# Fitting a minibinder to an ArsC family regulator

A proline set among acidic side chains marks this site on an ArsC family transcriptional regulator from Halobacteria. The binder is a helical miniprotein of 77 residues. Structures and outcomes alike come from computer prediction, not from an assay.

Target: MTDTPLKFGFVCVQNAGRSQMSTAFAKRERTRRGLEDEVEILTGGTDPADEVHPEVVEAMQELGIDLSDRAPRPVSDDELNSCTVVATMGCSMLELDADIAVRDWALEDPHGQSVERVREIRDEIEKRVADLFDEYTG

Starting binder: QAQASDAGLSPRERRRRRWRRWRRRRFYRAYAELKAEFGYDLDPKKDPAKYREYRRKYQAILRENRRLRQLGKRLFQ

Co-folded model of the target and the binder:
């Protein structure tokens, strides 16, 4: 194992959709793979909303994942510069150190979309999170 | 300053946390009830008046949640 934990950051604008789904899937992958001591997860937004979007809460509940107690929060560049890799999802380029790996997932904002579109975005995020774990821990 | 855990919270902080949890549960329940009334497949092209009514009620839910959020800030500041 490495001398320090891996740290995965998941960031969008509002921290109320894409990054909350990403975080939930990352926590599930971490648990399924037995990596609680080896992977840290950071999430936040550049302009956080008041609540996780209800359509996102509902779509994740279909998978048995309850986001209703999650609170969107701001994230700082200092927090992100502590990460091994940062996945960004439709937010402005952050001013990050050159050593930080950045993945621009360019995912559509699920807020206000049909339930079918929200599910498509959710399922794409699930795949990308699993792939990220395979890349860094596999 | 210590990060709050439930064990480290004052009685006032515990009341504030309970208020926020209650407010969120109220918000998501109101949304679920709205969707039960209007359905998940309401088409604005097929029934624009019903869609406008849905939107008005949804906006009212958002405004009430914002009001309650601000009230909690005043009560538990």
């Amino acid at each position: 194992m490495t001398d320090t934990p891996l740290k995965f950051g998941f960031v969008c604008v509002q921290n109320a959709g894409r990054s909350q789904m990403s975080t939930a899937f990352a926590k599930r992958e971490r648990t399924r793979r037995g990596l609680e001591d080896e992977v840290e997860i950071l999430t936040g937004g550049t302009d956080p909303a008041d609540e996780v979007h209800p359509e996102v809460v509902e779509a994740m509940q279909e998978l048995g994942i309850d986001l209703s107690d999650r609170a969107p929060r701001p994230v700082s560049d200092d927090e992100l510069n502590s990460c091994t890799v940062v996945a960004t999802m439709g937010c402005s380029m952050l001013e990050l150190d050159a050593d930080i790996a950045v993945r621009d997932w360019a995912l559509e904002d699920p807020h206000g979309q049909s339930v079918e579109r929200v599910r498509e975005i959710r399922d794409e995020i699930e795949k990308r999170v699993a792939d990220l774990f395979d890349e860094y821990t596999g | 300053q210590a990060q709050a855990s439930d064990a480290g919270l004052s009685p006032r902080e515990r009341r504030r946390r309970r208020w926020r949890r209650w407010r969120r549960r109220r918000f998501y329940r109101a949304y679920a009830e709205l969707k039960a009334e209007f359905g998940y497949d309401l088409d604005p092209k097929k029934d624009p008046a019903k869609y406008r009514e849905y939107r008005r009620k949804y906006q009212a839910i958002l405004r009430e949640n914002r009001r309650l959020r601000q009230l909690g800030k005043r009560l538990f500041q």

All edits are in the binder, and each mutant is compared with the parent, the best design so far.

## Aromatic side chains around the proline

Problem: Y28 packs against target P54, V57 and S68 and hydrogen-bonds to the V52 backbone. Loop residue Y40 hydrogen-bonds to target E58. Does Y to Q at position 28, with Y to H at position 40, lose affinity?

Solution: Yes, predicted affinity falls sharply, and no reliable pose emerges. Lost aromatic packing is a plausible cause.

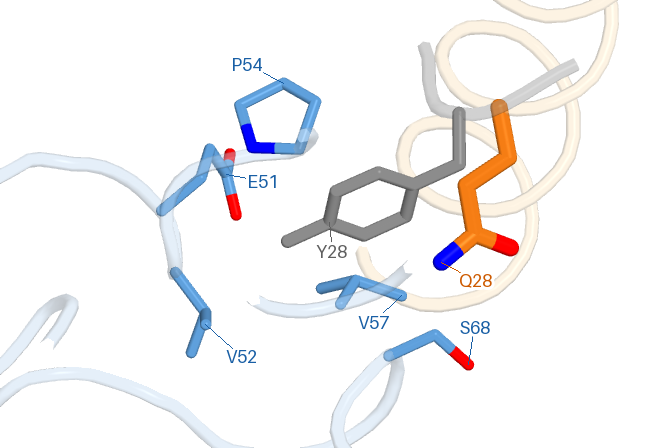
Y to Q at position 28, overlaid on the parent's pose near target V52, P54 and V57, with the old side chain gray, the new orange and target residues blue. Here and below, any dashes link polar atoms that lie close in one sampled model; only those that persist from model to model count as bonds in the text.

Problem: Binder Y51 and L62, on helix 2, make no lasting contact. Characterise the effect of Y to F at position 51 with L to Y at position 62.

Solution: Favourable: predicted binding improves, and both edits are kept. The pose shifts. F51 meets target S114, while Y62 hydrogen-bonds to target H53 and packs against H53, P54 and H111. These gains probably outweigh the hydrogen bonds that binder Y40 and N65 lose.

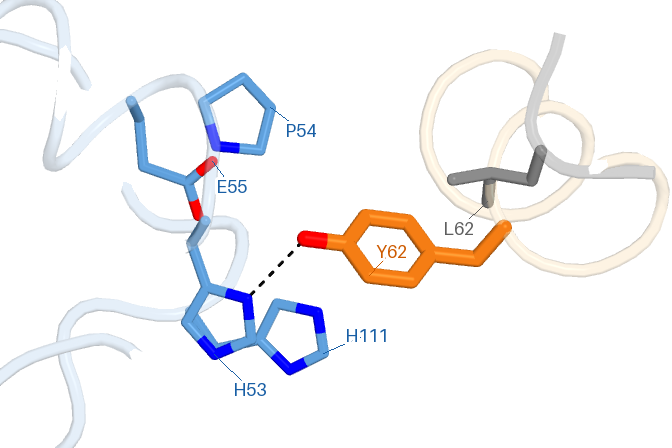
L to Y at position 62, beside target H53, P54 and H111.

## The acidic loop

Problem: R23, on helix 1, forms a salt bridge with target E51, and R69, on helix 2, with target D50. Does R to E at position 23, with R to M at position 69, compromise binding?

Solution: Yes, modelled binding is badly compromised. E23 sits near target E51, and M69 touches target D50 without pairing its charge. Repulsion and lost attraction likely outweigh new salt bridges from binder R20 and R66.

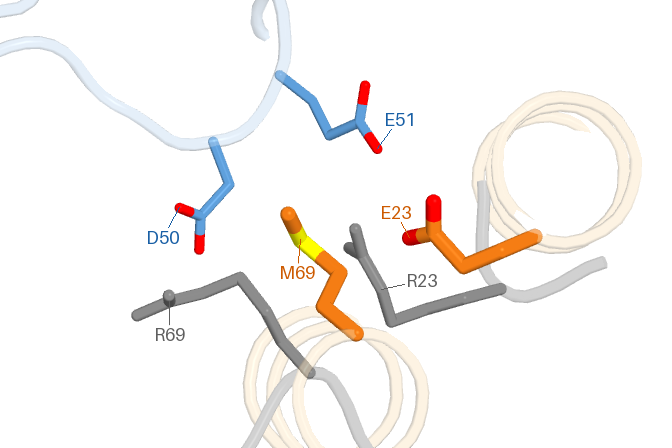
R to E at position 23 and R to M at position 69, beside target D50 and E51.

Problem: F27, on helix 1, rests against target E51 and P54, and R69 pairs with target D50. How does F to Y at position 27, with R to S at position 69, stack up against the parent?

Solution: Far ahead in the prediction, so it becomes the parent. Y27 keeps the packing, and S69 hydrogen-bonds to target D50. R24 switches its salt bridge from target E51 to D69, Y62 moves its hydrogen bond to target Q14, and Y31 gains one to target E58. This rearrangement may explain the gain, which neither edit can claim alone.

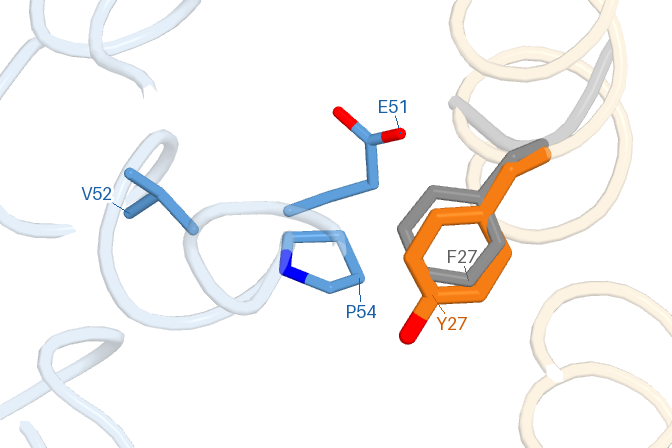
F to Y at position 27, beside target E51 and P54.

## Helix 2 and the target's H111 loop

Problem: Y27 lies against target E51 and P54. Y58 hydrogen-bonds to target E55, H111 and the G112 backbone. Is binding better after Y to K at position 27 and Y to F at position 58?

Solution: No, it is predicted to be much worse, with no settled pose. Lysine lacks the ring and phenylalanine the hydroxyl, and either loss could be responsible.

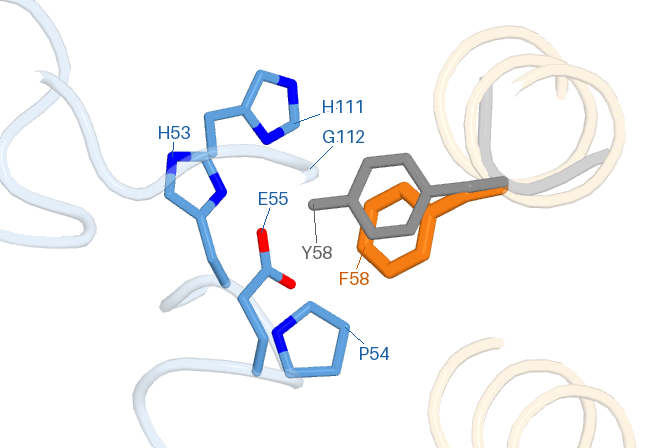
Y to F at position 58, overlaid on the parent's pose near target E55, H111 and G112.

Problem: F51 touches target S114, and Y62 links target Q14 and H111. Does F to Y at position 51, with Y to M at position 62, lose affinity?

Solution: Yes, computed affinity drops steeply, and the placement is uncertain. Methionine probably cannot replace the tyrosine's hydrogen bond.

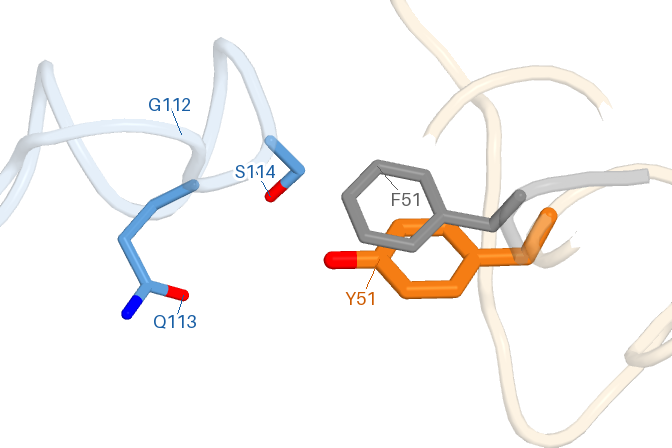
F to Y at position 51, beside target G112, Q113 and S114.

Problem: Y62 contacts target Q14 and H111, while R66 only grazes target D50. Characterise Y to L at position 62 with R to K at position 66.

Solution: Unfavourable: predicted binding suffers greatly. L62 merely brushes target H111, K66 stays marginal, and Y58 loses its bond to the target G112 backbone. The missing tyrosine is the likelier cause, though it is not isolated.

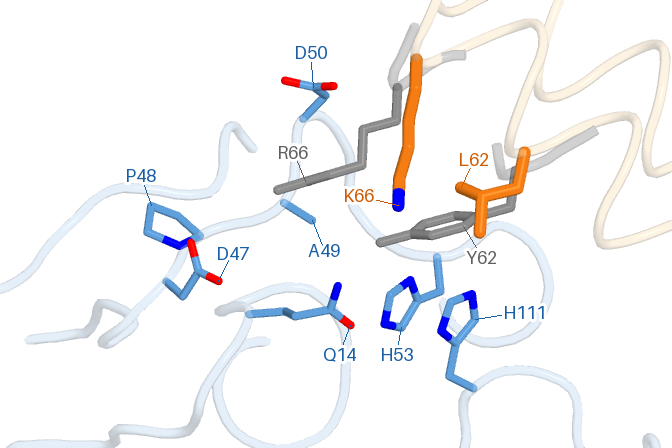
Y to L at position 62 and R to K at position 66, near target Q14, D50 and H111.

## Helix 1 and the target's P54 helix

Problem: R24 touches target E51 and pairs with D69, and F51 rests on target S114. Does R to H at position 24, with F to M at position 51, compromise binding?

Solution: Yes, modelled binding weakens. H24 still touches target E51 but forms no salt bridge, and M51 only skims target G112 and S114. Hydrogen bonds regained by binder Y40 and N65 apparently fail to compensate.

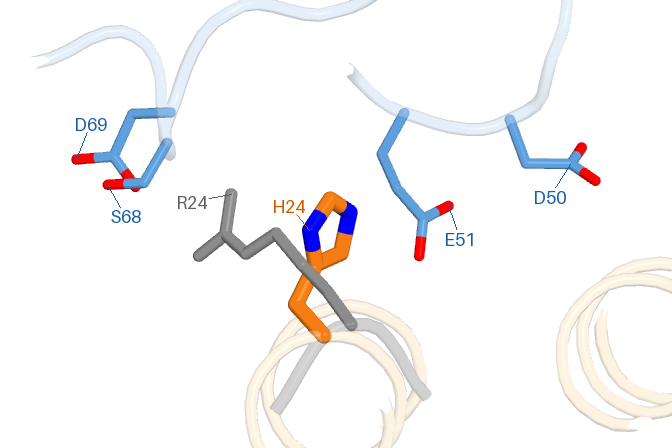
R to H at position 24, beside target E51 and D69.

Problem: Y28 contacts target V52, P54, V57 and S68, and R55 hydrogen-bonds to the target G112 backbone. How does Y to W at position 28, with R to H at position 55, compare with the parent?

Solution: Ahead on predicted binding, and both edits carry forward. Both backbone hydrogen bonds disappear, but W28 covers target P54, V57 and E58, and H55 stays against target G112. Binder Y31 and Y40 gain contacts with target E58, and Y40 reaches target V115. Broader packing plausibly repays the lost bonds.

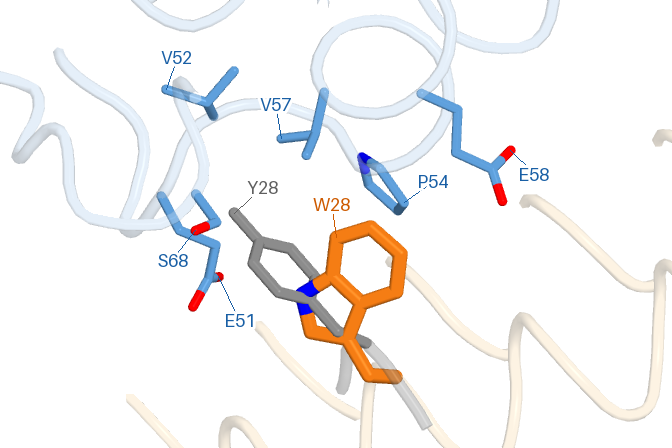
Y to W at position 28, beside target P54, V57 and E58.

## Charged and polar contacts

Problem: R24 now pairs with target E51 and D69 and bonds to the S68 backbone. Y58 holds target E55, H111 and G112. Is binding better after R to H at position 24 and Y to K at position 58?

Solution: No, it is computed to be far worse, without a dependable pose. Replacing two well-connected residues probably loosens both helices.

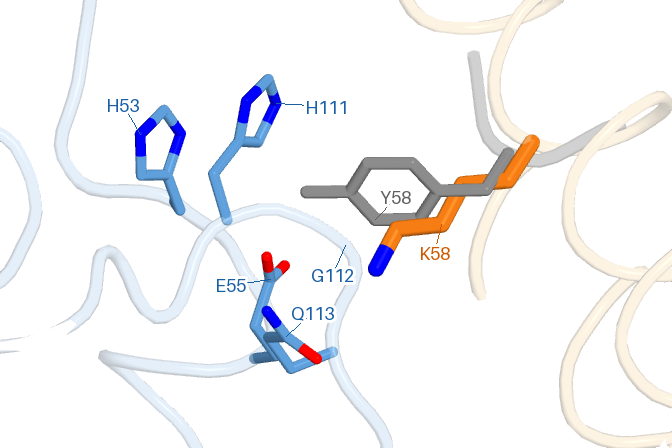
Y to K at position 58, overlaid on the parent's pose near target E55 and H111.

Problem: F51 packs against target Q113 and S114, and R66 now pairs with target D50. Does F to Y at position 51, with R to D at position 66, lose affinity?

Solution: Yes, a large loss is predicted. Y51 gains hydrogen bonds to target Q113 and the S114 backbone, but D66 faces the like charge of target D50. That repulsion, with hydrogen bonds lost by binder Y40 and Y58, likely dominates.

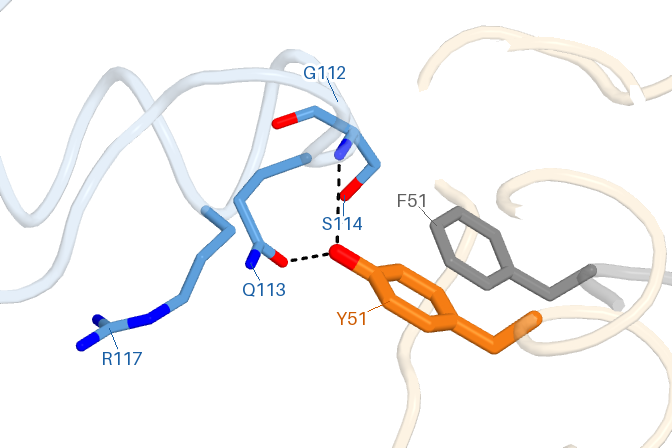
F to Y at position 51, beside target Q113, S114 and R117.

Problem: Y27 covers target E51 and P54, and R66 pairs with target D50. Characterise Y to G at position 27 with R to Y at position 66.

Solution: Strongly unfavourable in the prediction, with no clear pose. Glycine offers no side chain and may destabilise the helix, while tyrosine cannot form the salt bridge.

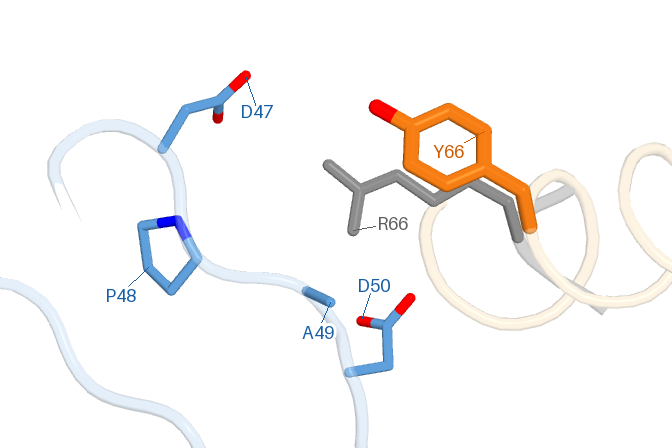
R to Y at position 66, overlaid on the parent's pose near target A49 and D50.

Problem: R24 engages target E51, S68 and D69, whereas Y54 hardly reaches target G112. Does R to Q at position 24, with Y to V at position 54, compromise binding?

Solution: Yes, severely in the model, which finds no trustworthy pose. The lost charge may matter, as may valine's poor fit in helices.

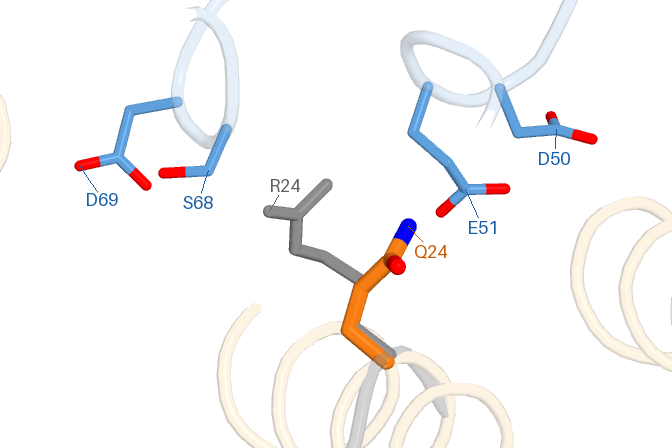
R to Q at position 24, overlaid on the parent's pose near target E51 and D69.

## The aromatic face of both helices

Problem: Y27 touches target E51 and P54, and Y62 touches target Q14 and H111. How does Y to F at position 27, with Y to K at position 62, stack up?

Solution: Far behind the parent on computed binding, with its placement unresolved. Binder F27 makes the same contacts in earlier parents, so suspicion falls on the lysine.

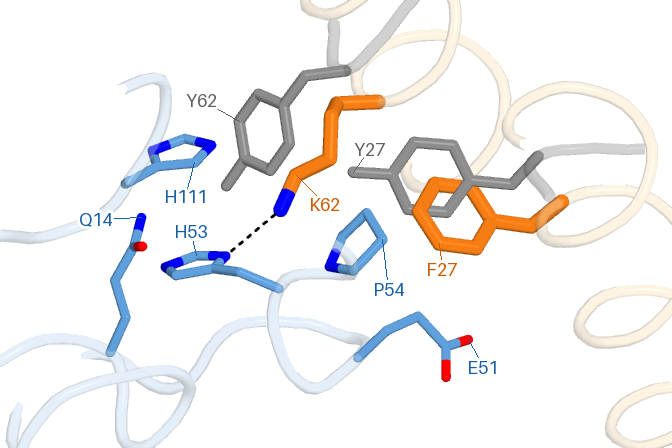
Y to F at position 27 and Y to K at position 62, near target Q14, P54 and H111.

Problem: Y27 rests on target E51 and P54, and Q59 just brushes target H111. Is binding better after Y to N at position 27 and Q to N at position 59?

Solution: No, predicted binding is much worse, and no firm pose appears. Asparagine is probably too small and polar to replace the ring.

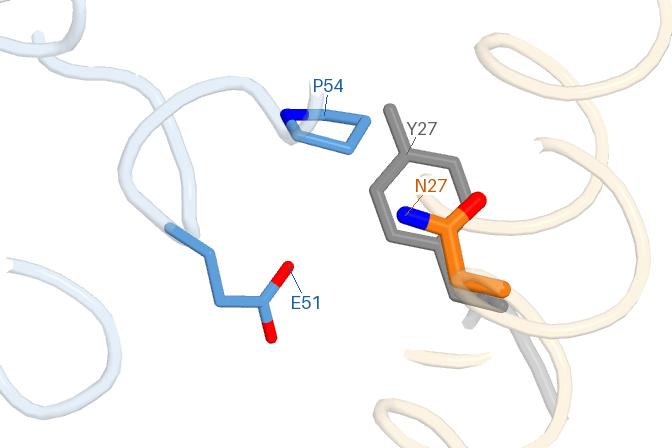
Y to N at position 27, overlaid on the parent's pose near target E51 and P54.

Problem: F51 lies against target Q113 and S114, and R66 pairs with target D50. Does F to L at position 51, with R to T at position 66, lose affinity?

Solution: Yes, expected affinity falls heavily. Neither new side chain keeps a stable contact, presumably for lack of reach, and binder W28, Y31 and Y40 stop packing against target E58.

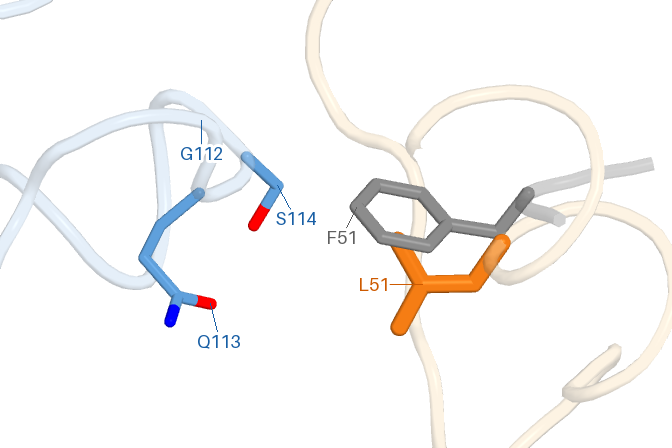
F to L at position 51, beside target Q113 and S114.

Problem: W28 covers target P54, V57 and E58, and Y62 spans target Q14 and H111. Characterise W to L at position 28 with Y to N at position 62.

Solution: Unfavourable: modelled binding suffers badly, with no convincing pose. The smaller side chains likely leave both patches underfilled.

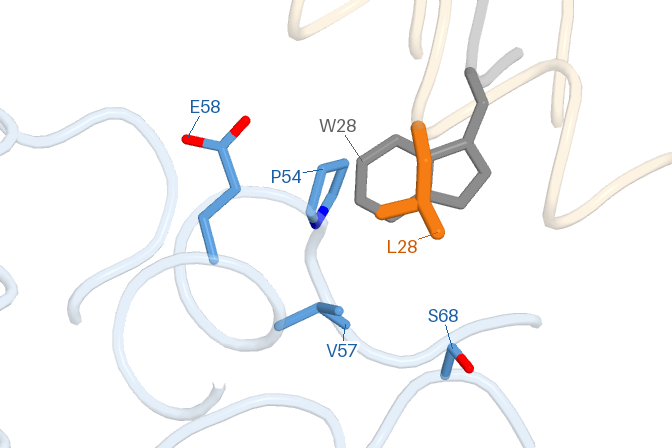
W to L at position 28, beside target P54, V57 and E58.

## The whole interface

The best design, predicted to bind far better than the start, carries Y27, W28, F51, H55, Y62 and S69.

Its sequence: QAQASDAGLSPRERRRRRWRRWRRRRYWRAYAELKAEFGYDLDPKKDPAKFREYHRKYQAIYRENRRLSQLGKRLFQ

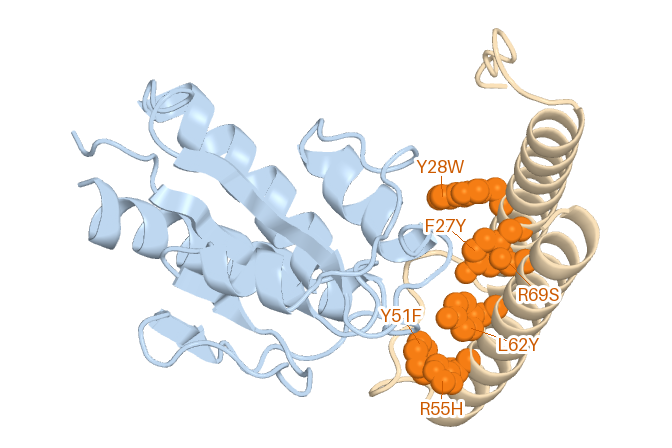
The final complex, with the target pale blue, the binder pale orange and side chains that differ from the start as orange spheres.

Because the edits come in pairs, preferences at single positions are inferences. The predictions favour aromatic rings at binder positions 27, 28 and 31 around target P54, and phenylalanine at position 51 against target Q113 and S114. They favour tyrosines at positions 40, 58 and 62, where a ring packs and a hydroxyl can hydrogen-bond. Arginines at positions 23, 24 and 66 suit target D50, E51 and D69, while serine suffices at binder position 69. The predictions argue against placing acids opposite those acids, shortening those arginines, or trading the rings for small or flexible side chains.